# Nanobody design against Campylobacter TsaC

Target, threonylcarbamoyl-AMP synthase TsaC from Campylobacter: MIYLAQTDTTAGFLSKDLKALNKLKKRQLNKPCLITTAKFSELQKLTRIPKYFKNTIRKSKKTTFLYSNSKAIRVVKDCAHEEFLKQFDWLYSTSANKHGKKFDEKWARQNADEIIDEIFFENSASKIFKLRGTRLIKVR

Starting nanobody (numbered sequentially, not by an antibody scheme): QVQLVESGGGLVQAEGSLRLSCLVSGDTSGMIFMGWYRQAPGKQREFVARIWGTGYLQYADSVRGRFTISKDNSKKTLYLQMGSLQPEDTAVYYCRLPIIRSYWGQGTQVTVSS

Here is the predicted structure of the unmutated complex.
Amino acid sequence: MIYLAQTDTTAGFLSKDLKALNKLKKRQLNKPCLITTAKFSELQKLTRIPKYFKNTIRKSKKTTFLYSNSKAIRVVKDCAHEEFLKQFDWLYSTSANKHGKKFDEKWARQNADEIIDEIFFENSASKIFKLRGTRLIKVR
Amino acid sequence: QVQLVESGGGLVQAEGSLRLSCLVSGDTSGMIFMGWYRQAPGKQREFVARIWGTGYLQYADSVRGRFTISKDNSKKTLYLQMGSLQPEDTAVYYCRLPIIRSYWGQGTQVTVSS
Repeated sequence: MIYLAQTDTTAGFLSKDLKALNKLKKRQLNKPCLITTAKFSELQKLTRIPKYFKNTIRKSKKTTFLYSNSKAIRVVKDCAHEEFLKQFDWLYSTSANKHGKKFDEKWARQNADEIIDEIFFENSASKIFKLRGTRLIKVR
Repeated sequence: QVQLVESGGGLVQAEGSLRLSCLVSGDTSGMIFMGWYRQAPGKQREFVARIWGTGYLQYADSVRGRFTISKDNSKKTLYLQMGSLQPEDTAVYYCRLPIIRSYWGQGTQVTVSS
């Protein structure tokens, strides 16, 4: 099952099936993919959260963290996409465009099993930080 | 396994009101939302309103303030109270319930005369 939805950043394909998303994006089948959740409690199940950064991560908005277990995870809140994600524990998320191409709504609709949202737009990209010891390293 | 049956459509004068009903049967476990969509002749089907599984309500801008979505769990019924109707609201109205894949009703016609 591949969902098409408007995320906090851009239109996204979302699924529990990593290989299906990578095949659709014409990427290596096991390429790591962003994990999204609406629930901080789910983040705590997905990775160990360094105690020093727990409040920083909890208060973050539109921010992806790279954890020591090599997972990239974003906790999504304060937007309509949160309501969709609350129906799940977590989903893989990737941009709903062909690799290296601009968003094509007709193509995206044709390649999703369920279309959740009706209007799609691009917002700014999320911040990305890597957790190393007691430091946050800005990746971009 | 899920069936949706809309009712309550009809002909109404501009500024009038109608209440649509969607009777839901079958197992709705894992429901993402329940919602209303409409399709006017020659136009693409468009979103009207939905209730997320969390209870959060969402409306299209064109109907906000005029339409109210609600549900009655004891009657397994989704409602759309439509007020201040205009000729532009003329369409076939469908209810939708996505679980793994969306279930749709057959539609109910709403016609608003000027």

All structures and binding effects described here are computed predictions, not measurements.

Trial 1. W52Y, in the nanobody's CDR2, is expected to leave binding about the same. W52 lies against the target's helical residues E83 and F84 and its loop residue I116. The smaller tyrosine keeps F84 and meets Q87 in place of the other two, while the binder's R50 picks up packing against I116. These changes may roughly cancel, and the starting sequence remains the working design.

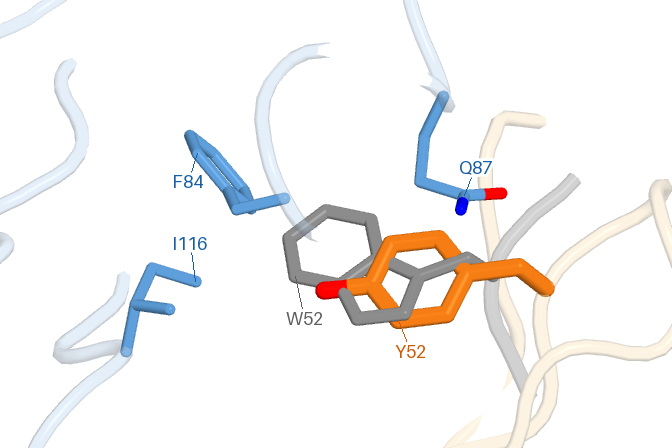
W52Y near target F84, Q87 and I116, with the old binder laid onto the new pose; the old side chain is gray, the new one orange and the target's residues blue. Only one of the repeated predictions is pictured each time, with dashes for its possible hydrogen bonds; the description keeps to bonds found in a majority of the models.

Trial 2. T54Y, also in CDR2, is expected to hurt binding. The threonine hydrogen-bonds to target E83 and rests against K86. Tyrosine loses both contacts and touches Q87 instead, and the pose shifts, bringing the binder's D61 against target E118. A short hydroxyl side chain probably fits beside this helix better than a bulky ring. T54 stays.

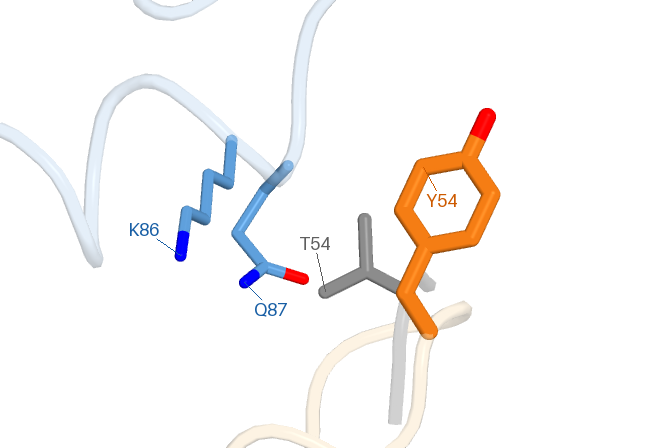
T54Y with target K86 and Q87, the old binder laid onto the new pose.

Trial 3. The CDR1 mutation F33P is expected to hurt badly. F33 only grazes target I116, yet with proline the nanobody can no longer be placed reliably on the target. So slight a contact does not explain the result. Proline restricts the backbone and removes its amide hydrogen, which may disturb the nanobody's own structure. The mutation is dropped.

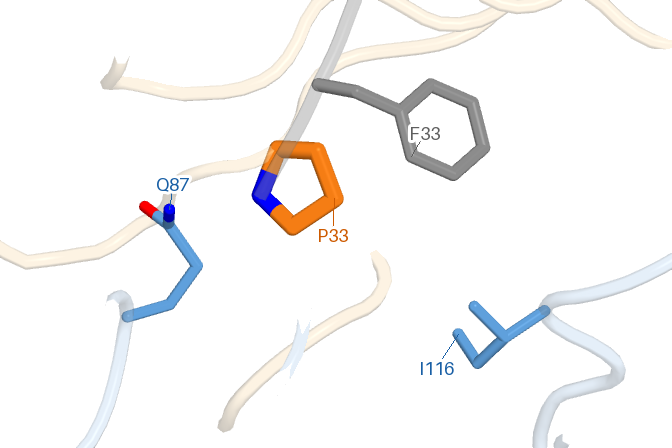
F33P shown with target Q87 and I116.

Trial 4. A large loss of binding is expected from R50W in CDR2. The arginine forms salt bridges with target D117 and E118 and a hydrogen bond to the backbone of I116. The variant has no dependable binding pose. Tryptophan is rigid and uncharged, so it likely cannot replace an arginine that engages three consecutive residues of an acidic loop. R50 is retained.

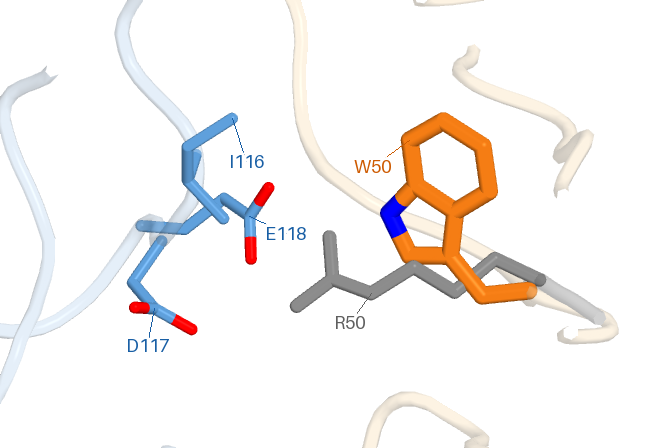
R50W with target I116, D117 and E118, the variant laid onto the earlier design's pose.

Trial 5. W52M is expected to hurt a great deal. Tryptophan covers target E83, F84 and I116, whereas with methionine no convincing complex emerges. Since tyrosine is tolerated here, the position seems to need a flat aromatic ring, and a flexible hydrophobic chain is not enough. The working design is unchanged.

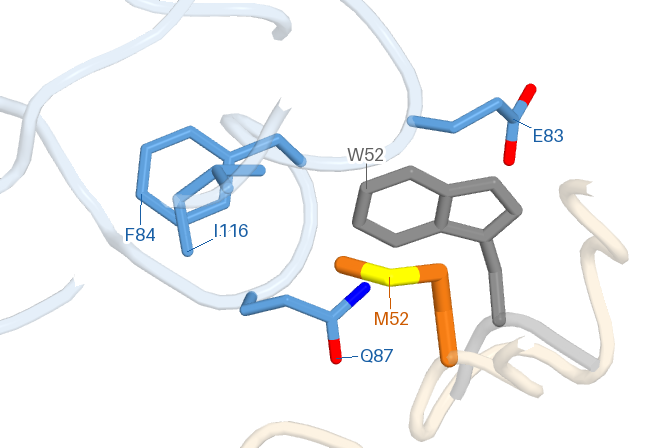
W52M beside target E83, F84, Q87 and I116.

Trial 6. R96G, in CDR3, is expected to make little difference. R96 forms a salt bridge with target E114 and a hydrogen bond to the backbone of I115, and glycine makes no lasting contact. The pose shifts, however, so that the binder's F33 meets target Y3 and its D61 meets E118. Those contacts may compensate for the lost salt bridge. With no net gain, R96 stays.

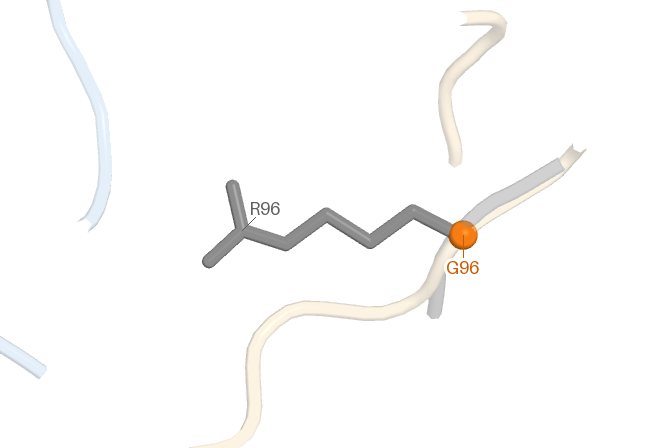
R96G, with the old binder laid onto the new pose and no target residue close enough to be drawn.

Trial 7. Predicted binding hardly changes with Y56H in CDR2. Tyrosine leans on target E83. Histidine keeps that contact, adds a hydrogen bond to the same glutamate and reaches Q87, while the binder's D61 comes against target E118. The added contacts bring no clear benefit, perhaps because a hydrogen bond at the surface largely replaces one made with water. The mutation is not kept.

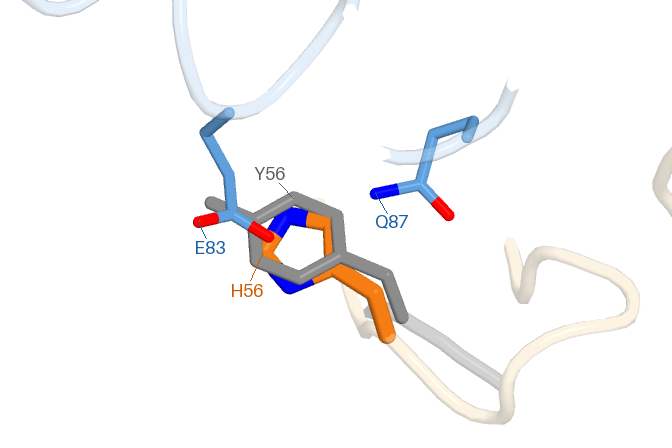
Y56H with target E83 and Q87, the old binder laid onto the new pose.

Trial 8. P98L, in CDR3, is expected to help. The proline has no consistent contact with the target, whereas leucine lies against E114. Elsewhere, the binder's I32 gains contact with target Q87, and the backbone of its I100 forms a hydrogen bond to target Y3. Leucine can cover the nonpolar stem of the glutamate, and removing proline may also let CDR3 settle more favorably. P98L enters the working design.

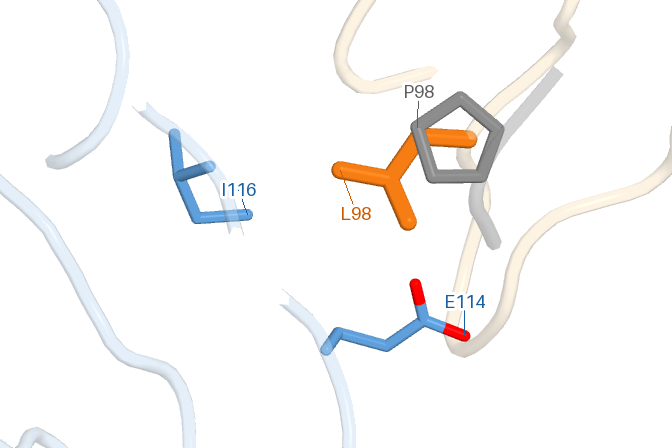
P98L shown with target E114 and I116.

Trial 9. S102R, further along CDR3, is expected to hurt severely. S102 hydrogen-bonds to target E114 through both its backbone and its hydroxyl. Arginine might seem a natural partner for a glutamate, but the variant finds no reliable position on the target. The close approach that allows both bonds probably leaves little room for a larger side chain. Serine is kept.

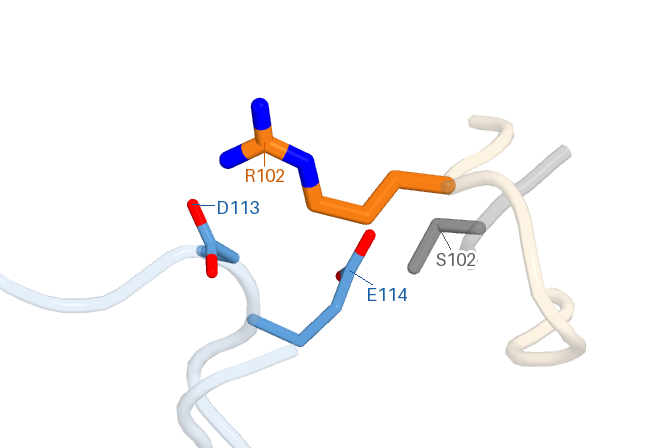
S102R next to target D113 and E114.

Trial 10. Changing CDR1 with I32L is expected to hurt considerably. In the working design, I32 nestles against target F84, Q87 and F88. Leucine retains the last two and adds a hydrogen bond from its backbone to Q87, but loses F84. The two side chains are the same size and branch at different points, which suggests that the shape needed to reach F84 matters more than the added bond. I32 remains.

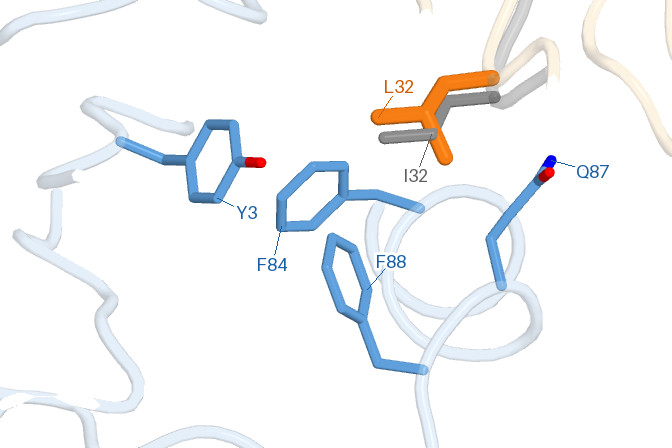
I32L among target Y3, F84, Q87 and F88.

Trial 11. No real change in binding is expected from G53A in CDR2. Glycine and alanine both just brush target Q87. The added methyl group appears to fit without contributing anything useful, so the working design keeps glycine.

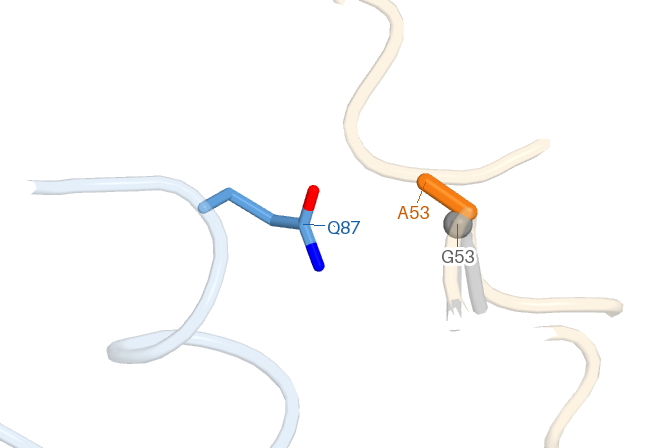
G53A shown with target Q87.

Trial 12. W52Y, now made alongside L98, is expected to help. In this background tryptophan and tyrosine both lie against target E83 and F84, and the only new contact is between the binder's Y56 and target A80. The smaller ring may let CDR2 sit more snugly on the helix, though the contacts offer only a partial explanation. The same mutation was neutral in trial 1, so its predicted benefit depends on P98L. It joins the working design.

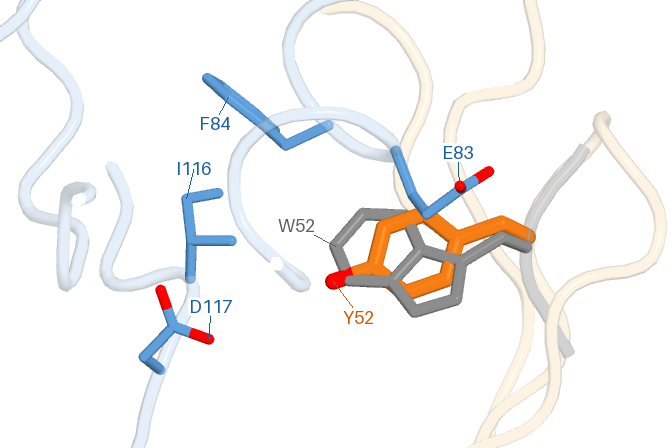
W52Y with target E83, F84, I116 and D117.

Trial 13. S102N in CDR3 is expected to hurt greatly. Serine holds target E114 through backbone and side-chain hydrogen bonds, and with asparagine the model cannot settle on a bound arrangement. Asparagine can also donate hydrogen bonds and is much shorter than the arginine of trial 9. Together, the two results suggest a need for serine's small size and hydroxyl geometry. The mutation is discarded.

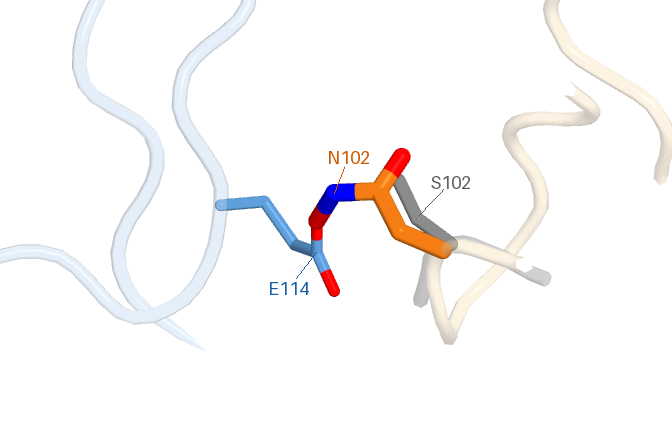
S102N beside target E114.

Trial 14. With Y56F in CDR2, predicted binding stays about level. Both rings rest against target A80 and E83, so the tyrosine hydroxyl appears dispensable. Histidine was likewise neutral in trial 7, suggesting that several kinds of ring serve here. Y56 is left in place.

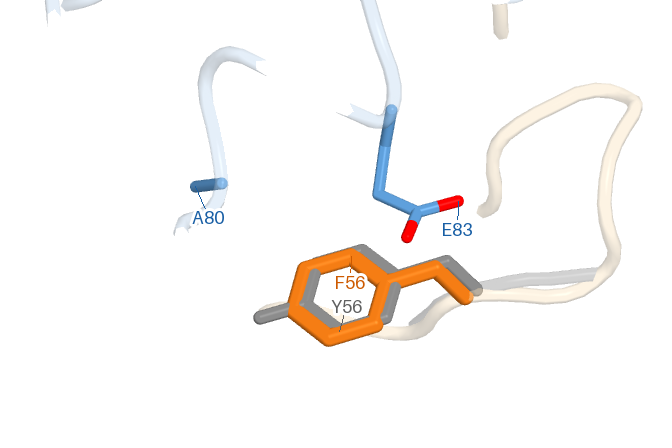
Y56F with target A80 and E83.

Trial 15. The CDR3 mutation I100T is expected neither to help nor to hurt. Both residues hydrogen-bond to target Y3 through their own backbone. That likely explains why a smaller, more polar side chain makes so little difference. The working design keeps I100.

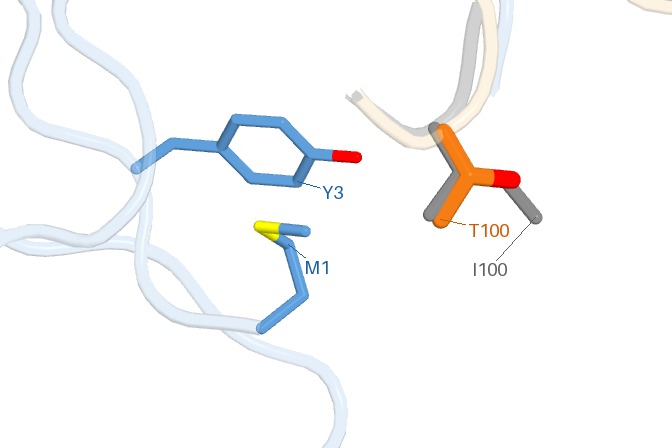
I100T near target M1 and Y3.

The best design carries P98L and W52Y. It is predicted to bind far better than the starting nanobody, although confidence in its modelled interface is only moderate.

Final nanobody: QVQLVESGGGLVQAEGSLRLSCLVSGDTSGMIFMGWYRQAPGKQREFVARIYGTGYLQYADSVRGRFTISKDNSKKTLYLQMGSLQPEDTAVYYCRLLIIRSYWGQGTQVTVSS

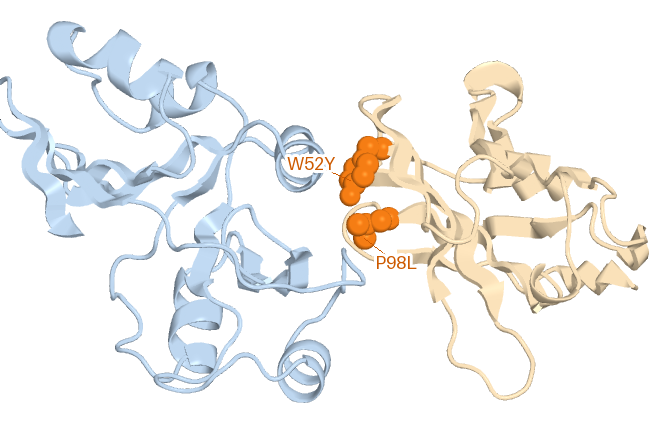
The whole final complex, with the target in pale blue, the binder in pale orange and the side chains that differ from the start as orange spheres.

The predictions favor a binder that engages two parts of this target. On the acidic loop from E114 to E118, they favor arginine at binder position 50 to pair with D117 and E118, serine at 102 to hydrogen-bond to E114, and leucine over proline at 98. The binder's framework residues Y37 and F47 also contact target E118 but are untested. Its R96 pairs with target E114, yet can be lost at little predicted cost when the pose adjusts.

Along the target's helix from A80 to Q87 and the adjoining F88, the predictions favor closely fitting shapes. These are isoleucine at binder position 32 against F84, an aromatic ring at 52 (tyrosine once L98 is present), and a short threonine at 54 to hydrogen-bond to E83. Binder positions 53, 56 and 100 tolerate the modest changes tried. The changes to avoid are proline at 33, tryptophan at 50, methionine at 52, tyrosine at 54, larger side chains at 102, and even the conservative leucine at 32.